Shaping an antibody Fv against a Corynebacterium DUF4259 protein

The site on this DUF4259 domain-containing protein from Corynebacterium poses a mixed chemical problem. Its helices and loops set hydrophobic side chains beside basic residues and exposed peptide groups, so a binder must cover the former while compensating the latter for any water it displaces. All structures and outcomes here are computed, and none is measured.

The target sequence: MGTWDIGPFDNDPAVDAVAALADGSFCMDQFRFDCGRGPLGTDEAESVIALAAVLNGYVPSKALAPALHFPFTLDDRRWIRRRASQALRPGSSELYDLWENAGELDTWLAETKKYVA

The starting Fv, numbered sequentially along each chain: VH: EVQLQQSGTVLARPGASVKMSCEASGYEFVFQLFHWVKQRPGQGLEWIGAIIAQFDDTSYIQKFKGKAKLTAVTSTTSVYMELSSLTNEDSAVYYCTLLELIENTFYWGQGTLVTVSA VL: EIVLTQSPVTLSVTPGDSVSLSCRASRDISDNLHWFQQTSHESPRLLIKYASVLESGIPSRFSGSGSGTDFTLSINSVETEDFGMYFCQQFKSLPYTFGGGTKLEIK

Modelled complex:
Amino acid sequence: MGTWDIGPFDNDPAVDAVAALADGSFCMDQFRFDCGRGPLGTDEAESVIALAAVLNGYVPSKALAPALHFPFTLDDRRWIRRRASQALRPGSSELYDLWENAGELDTWLAETKKYVA
Amino acid sequence: EVQLQQSGTVLARPGASVKMSCEASGYEFVFQLFHWVKQRPGQGLEWIGAIIAQFDDTSYIQKFKGKAKLTAVTSTTSVYMELSSLTNEDSAVYYCTLLELIENTFYWGQGTLVTVSA
Amino acid sequence: EIVLTQSPVTLSVTPGDSVSLSCRASRDISDNLHWFQQTSHESPRLLIKYASVLESGIPSRFSGSGSGTDFTLSINSVETEDFGMYFCQQFKSLPYTFGGGTKLEIK
């Protein structure tokens, strides 16, 4: 439920976030509020990693290509990149701890950096 | 360096159609967002439409729906614009542009001049 | 469709003058605005992105400010190469649109 592989779009929060970008319903202010300033929850980390991948021109399918036109502000783009980078560091997200505990941390980091670096 | 090379000047008769091309080089990003812009002599810039080349995902300003058709080849750094039912109002320079997503910068082609005369 | 209104239509100045060009959007576009310069017989070039970020290779005498609906391009100490047309473009929503332009000309 929710995550089926290590790729940036292989989980429900990522797919849901990109779908909201594609149909124009994504609310950046609400997302930033939900994330807060501290360490990211698992769903928030998965979402922000997917958003960072979209900022770099990646989408999971043709149907979601309209996500590439979503009109982020410059500050929101910078926030997304910063928080995605933080999600890949210890102490900054629950997701990092989950992959570390699963013994898949190095594989997950290497794969994820291909999309968000 | 990213470069956009557009096809050459077109002379056409009213009622004809023309097809022009735009090829990007030096660009290696996964998806390519091309935009087309019209400029009549002594006038401003007018956005026509956009295509995401890999998906053939198009959008047009209402004025150009039915007038302009954007297409791309499947594997391509190239896009095409066809203008149909030409009139004198279509005489203009047509620019292609490429939105580079990482730095959020635009590259412009050199323009294609279309002249429609009886 | 978002309408961008540029003013003045024409601005006549002497090299060395400092000037400001206005672009006003018909609705809130946050910072989703670019400024372009076009000299005669050339394609436009990007000057300012996201209303205020100077594009690489553009002289620092150019700057941009504003958000929402009111935007300004400033040129500190105009040089002879700066004369030409200046356009704003919004990218908040499709279809993207341009302002009508401001002509900067020598007095």

Each round modifies the incumbent, the best design so far.

1. Isoleucine goes in place of VL Tyr50, whose ring lies against target Thr73, Leu74 and Arg77. Grafting this onto the incumbent is predicted to loosen its grip greatly, and tyrosine stays. No reliable pose emerges, but a short, branched side chain probably cannot cover the surface that the ring does.

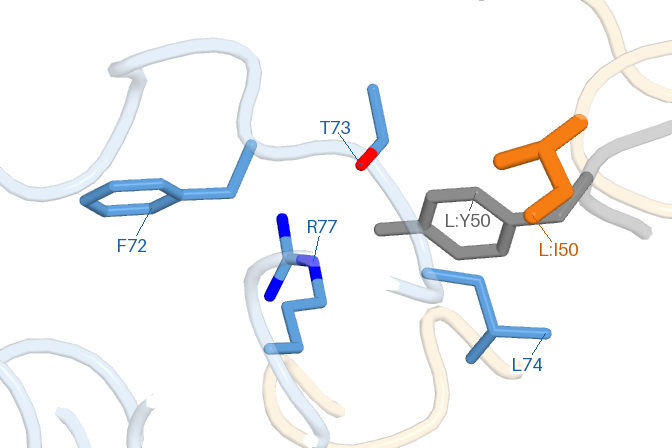
Isoleucine (orange) in place of VL Tyr50 (gray), with target Phe72, Thr73, Leu74 and Arg77 (blue). These views use one predicted model apiece and draw its polar contacts as dashes; a bond that most other predictions lack is treated as absent in the text.

2. This round puts glutamine in place of VH Phe55 and leucine in place of VL Asp31. The phenylalanine contacts target Val59, Ser61, Lys62 and Ala65, its backbone bonding to Lys62; the aspartate touches target Thr73 and hydrogen-bonds to the Leu74 backbone. The variant is predicted to be a far weaker binder and is dropped. Its placement is uncertain, and either replacement could be responsible.

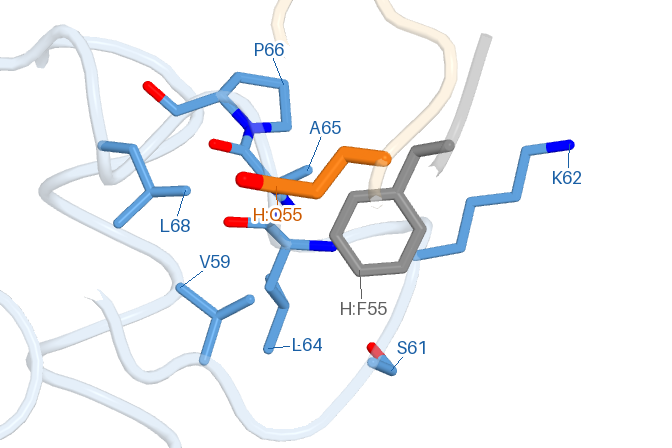
Glutamine in place of VH Phe55, laid onto the earlier design's pose near target Val59, Ser61, Lys62 and Ala65.

3. Isoleucine goes in place of VH Leu101, whose backbone hydrogen-bonds to target Arg77. After this replacement, predicted affinity is about level with the incumbent's, so leucine stays. Isoleucine keeps the bond and meets target Gly57, while the VH Ile102 backbone gains a bond to target Arg81. These additions bring no evident benefit.

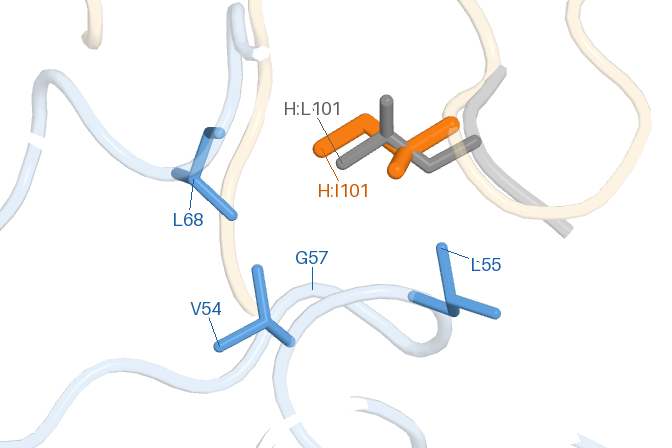
Isoleucine in place of VH Leu101, with target Val54, Leu55, Gly57 and Leu68.

4. Histidine is tried in place of VL Tyr50, the ring against target Thr73, Leu74 and Arg77. The computed call on binding is little change, and the incumbent stands. Histidine gives up Arg77 but keeps the other two and bonds to the Leu74 backbone; the VH Ile102 backbone again picks up target Arg81. Set beside isoleucine, this suggests that a flat ring is what matters.

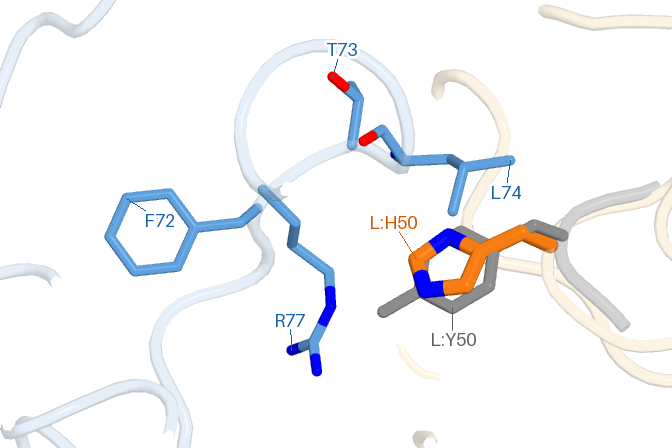
Histidine in place of VL Tyr50, with target Thr73, Leu74 and Arg77.

5. Asparagine goes in place of VL Asp31, which engages target Thr73 and the Leu74 backbone. Following this replacement, modelled binding is severely impaired, and aspartate stays. There is no trustworthy pose to inspect. However, target Leu74 begins a helix, where free backbone NH groups plausibly prefer a carboxylate to a neutral amide.

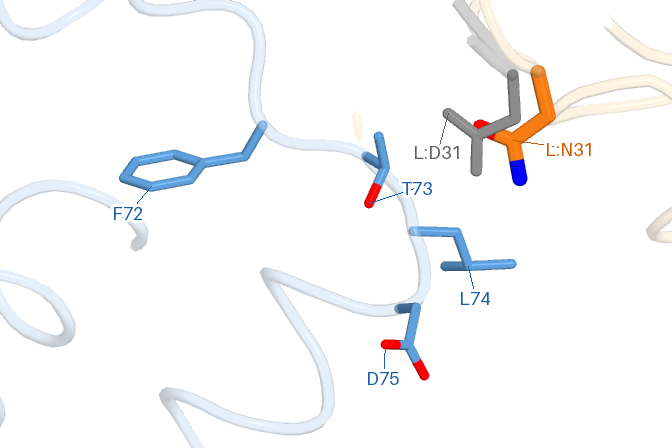
Asparagine in place of VL Asp31, with target Phe72, Thr73, Leu74 and Asp75.

6. Arginine goes in place of VL Leu94, which rests on target His69. The predicted verdict is inconsequential, and leucine is retained. Arginine keeps the contact and adds a hydrogen bond to His69, but VH Leu33 loses target Leu68, perhaps offsetting it.

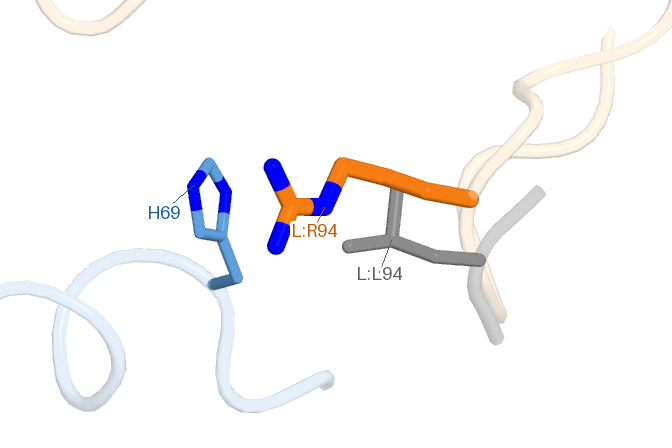
Arginine in place of VL Leu94, with target His69.

7. Aspartate goes in place of VH Leu33, which sits against target Leu68 and His69. Grafting it onto the incumbent sharply loosens the predicted grip, so it is discarded. The complex cannot be modelled with confidence; the likely cost is burying a charge beside the target's leucine.

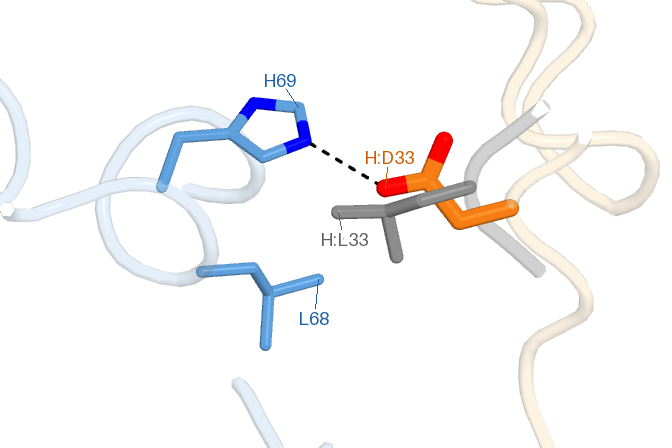
Aspartate in place of VH Leu33, with target Leu68 and His69.

8. Tyrosine goes in place of VH Phe55, the CDR-H2 ring over target Val59, Ser61, Lys62 and Ala65. This variant is predicted to be a stronger binder and becomes the incumbent. The ring still covers Val59, Lys62 and Ala65, and a hydrogen bond forms to the Val59 backbone. The added hydroxyl probably accounts for the gain, despite some lost contacts, including that of VH Leu33 with target Leu68.

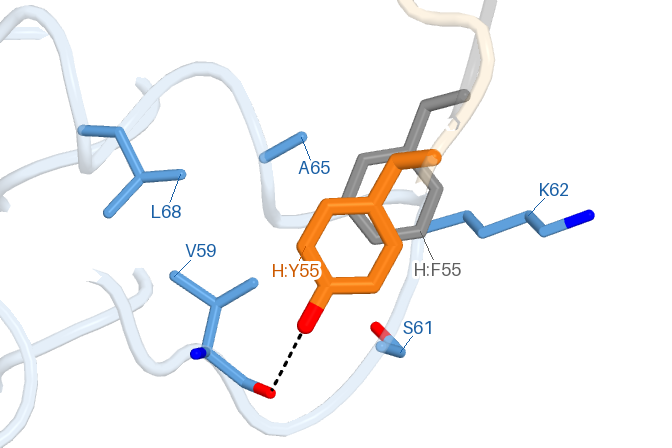
Tyrosine in place of VH Phe55, with target Val59, Ser61, Lys62 and Ala65.

9. Glutamine in place of VH Ile102 comes with threonine in place of VL Tyr96. The isoleucine contacts target Asn56 and bonds through its backbone to Arg77 and Arg81; the tyrosine grazes target His69. After both replacements, a large loss in affinity is expected, and neither is kept. Glutamine retains the backbone bonds and trades Asn56 for a bond to the target Ala117 backbone, while threonine makes no lasting contact. VH Ile52 and Tyr55 also lose packing, so the damage may spread to CDR-H2, though neither replacement can be singled out.

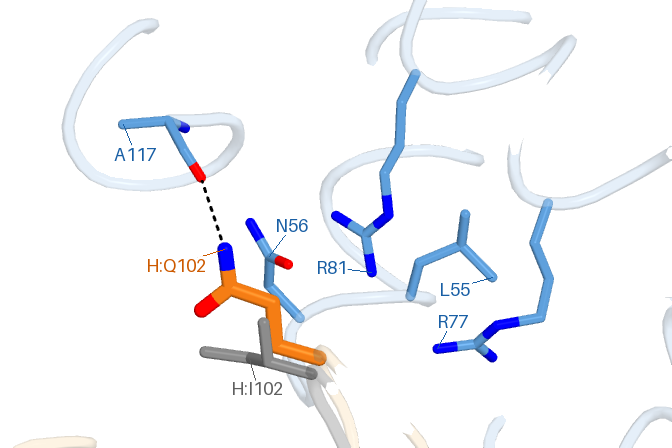
Glutamine in place of VH Ile102, with target Asn56, Arg77, Arg81 and Ala117.

10. Asparagine in place of VL Asp31 is now tried alongside VH Tyr55, with the aspartate still holding target Thr73 and the Leu74 backbone. The computed call on binding is a large loss, and aspartate remains. Again no dependable pose results, consistent with a need for the charge.

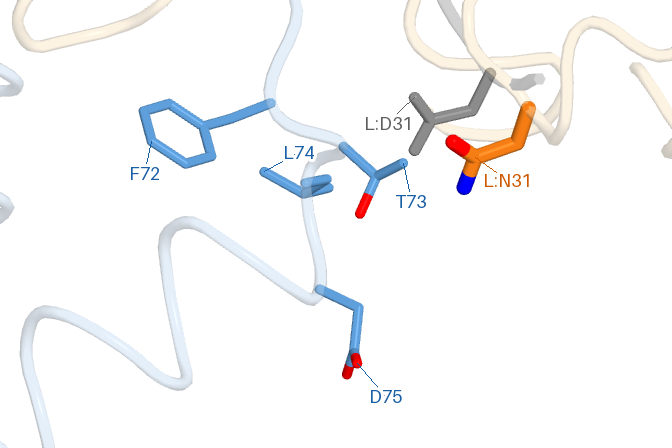
Asparagine in place of VL Asp31, near target Thr73, Leu74 and Asp75.

11. Phenylalanine goes in place of both VH Asp57, which touches target Ala65, and VL Asp31, the partner of target Thr73 and Leu74. Following these replacements, predicted binding is badly impaired, and both are dropped. No pose is secure. Losing the VL carboxylate could suffice, leaving the effect of the VH replacement unknown.

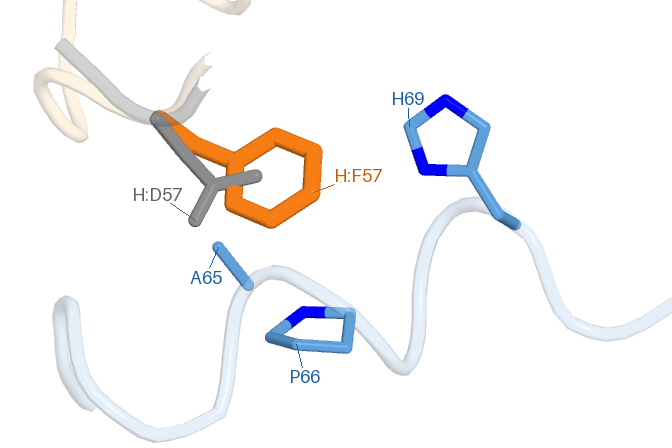
Phenylalanine in place of VH Asp57, with target Ala65, Pro66 and His69.

12. CDR-H3 receives isoleucine in place of VH Leu101 and arginine in place of VH Ile102. Both old backbones bond to target Arg77, and the second residue also engages target Arg81 and Asn56. The predicted verdict is beneficial, and the pair joins the incumbent. Those contacts persist, while isoleucine adds target Gly57 and Leu68 and arginine bonds to the backbone of target Ala117. That residue ends the modelled chain, where a carboxylate could attract arginine. Isoleucine alone is neutral in round 3, which points to arginine or the combination, although the background differs.

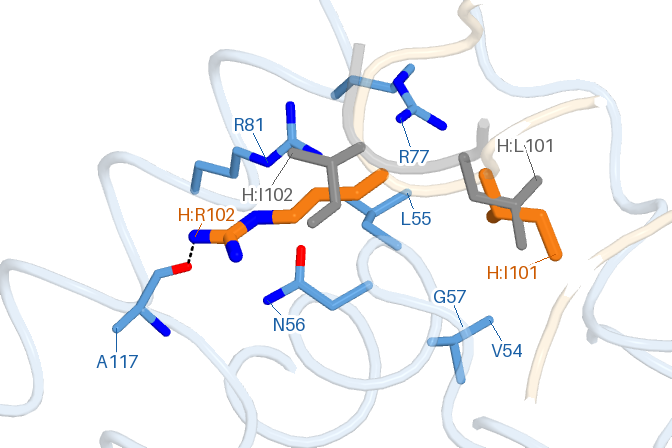
Arginine in place of VH Ile102 and isoleucine in place of VH Leu101, with target Asn56, Gly57, Arg77, Arg81 and Ala117.

13. With this new CDR-H3, asparagine goes in place of VL Asp31, still paired with target Thr73 and Leu74. Grafting it on is predicted to weaken the grip greatly, and the incumbent stands. This time there is a pose: asparagine only brushes Thr73 and lacks the bond to the Leu74 backbone, supporting the idea that charge secures it.

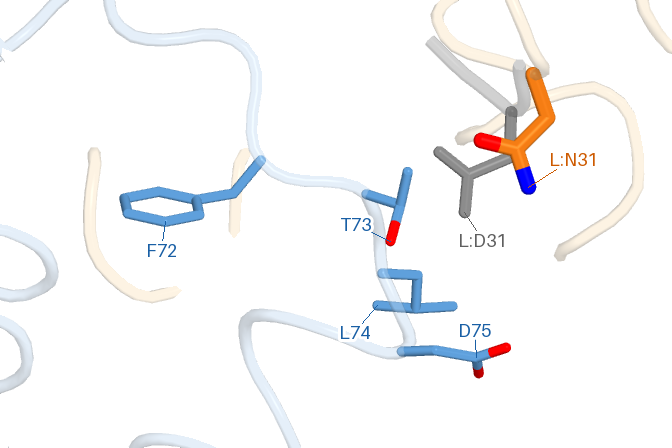
Asparagine in place of VL Asp31, beside target Phe72, Thr73 and Leu74.

14. Lysine in place of VH Arg102 accompanies serine in place of VL Asp31. The arginine engages target Asn56, Arg77, Arg81 and Ala117, and the aspartate target Thr73 and Leu74. The variant is modelled as a weaker binder and is set aside. Lysine keeps Asn56 and Arg77 but loses the other bonds, and serine finds no stable partner. Either loss could contribute.

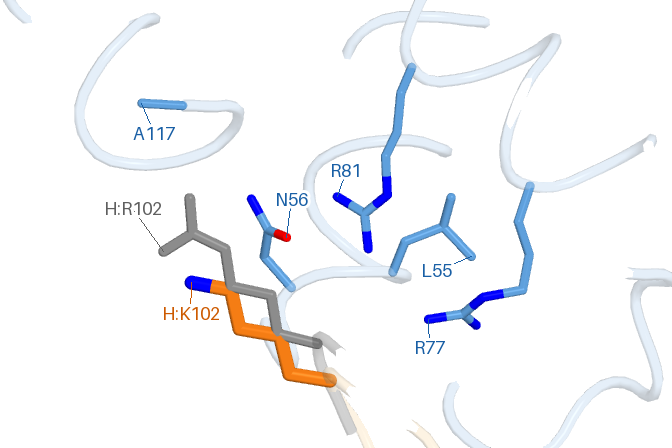
Lysine in place of VH Arg102, with target Asn56, Arg77, Arg81 and Ala117.

15. Serine goes in place of VH Asp57, which now only skims target His69. After this replacement, the binder shows a predicted gain in affinity, and serine is carried forward. It scarcely reaches target Ala65, but VL Tyr96 gains a hydrogen bond to target His69. The benefit may be indirect, or come from removing a poorly partnered charge.

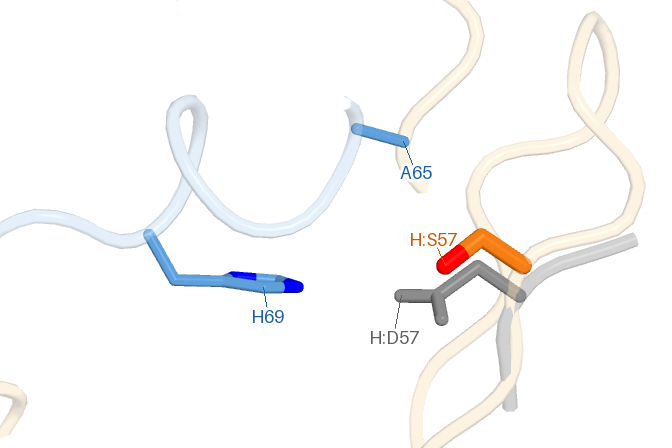
Serine in place of VH Asp57, with target Ala65 and His69.

16. Valine goes in place of VH Phe31 in CDR-H1, which by now makes only glancing contact with target Asn56. The computed call on binding is a gain, and valine enters the incumbent. It settles against target Gly57 and Leu68, although VL Tyr96 loses its bond to target His69. The smaller side chain seems to fit where the ring no longer does.

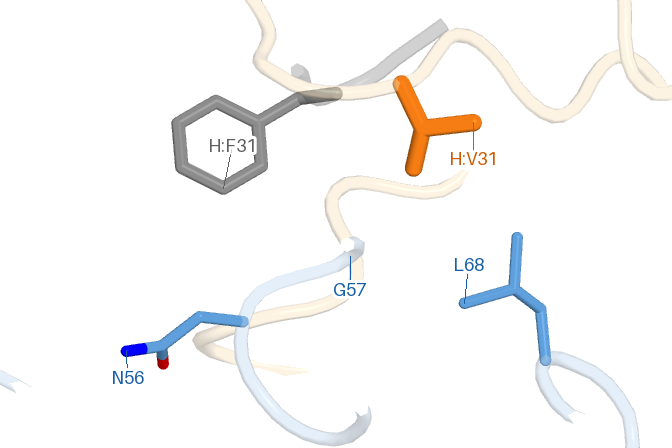
Valine in place of VH Phe31, with target Asn56, Gly57 and Leu68.

17. Asparagine goes in place of VH Tyr55, which spans target Val59, Ser61, Lys62 and Ala65. Following this replacement, modelled binding is impaired, so tyrosine stays. Asparagine reaches only Lys62, and VH Ile52 and Ile101 both lose target Leu68. VL Tyr96 regains its bond to target His69, apparently too little to make up for the ring.

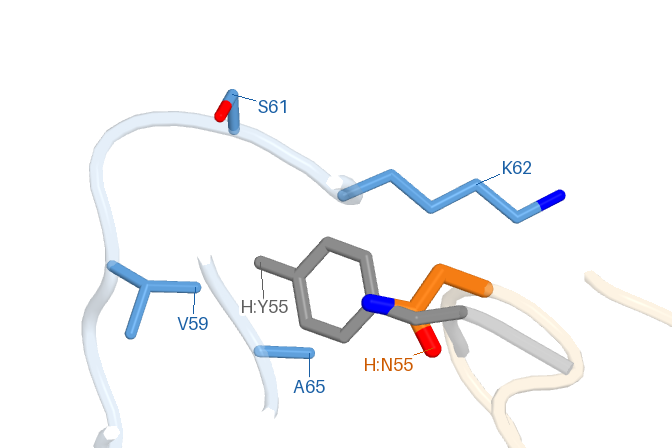
Asparagine in place of VH Tyr55, with target Val59, Ser61, Lys62 and Ala65.

The best design is the incumbent from round 16, with VH Val31, Tyr55, Ser57, Ile101 and Arg102 and an unchanged VL. Its interface is confidently modelled, and it is predicted to bind far better than the starting Fv.

Its sequence: VH: EVQLQQSGTVLARPGASVKMSCEASGYEFVVQLFHWVKQRPGQGLEWIGAIIAQYDSTSYIQKFKGKAKLTAVTSTTSVYMELSSLTNEDSAVYYCTLLEIRENTFYWGQGTLVTVSA VL: EIVLTQSPVTLSVTPGDSVSLSCRASRDISDNLHWFQQTSHESPRLLIKYASVLESGIPSRFSGSGSGTDFTLSINSVETEDFGMYFCQQFKSLPYTFGGGTKLEIK

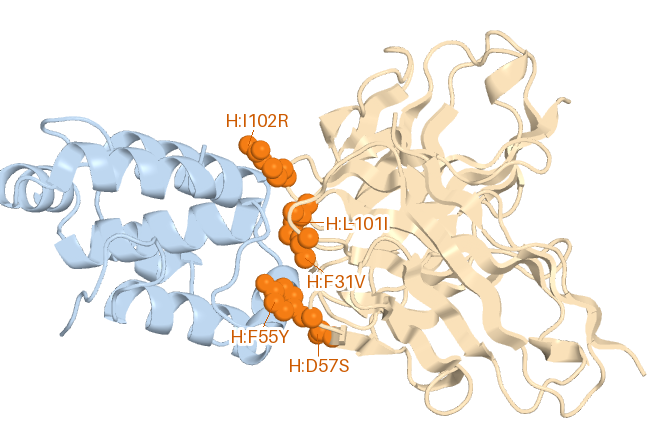
The final complex, with the target pale blue, the binder pale orange and side chains that differ from the start as orange spheres.

On the VL side, the predictions favor aspartate at 31, facing the target Leu74 backbone, and a ring at 50, either tyrosine or histidine. In VH they favor an aromatic at 55, preferably tyrosine, although its bond to target Val59 is absent from the final model. They also favor compact valine at VH 31 against target Gly57 and Leu68, serine over aspartate at VH 57, and VH Ile101 paired with Arg102, which offer their backbones to the target's arginines while Arg102 reaches target Ala117. They argue against replacing VL Asp31, even with asparagine, against trading either ring for a smaller nonaromatic side chain, and against aspartate in place of the hydrophobic VH Leu33.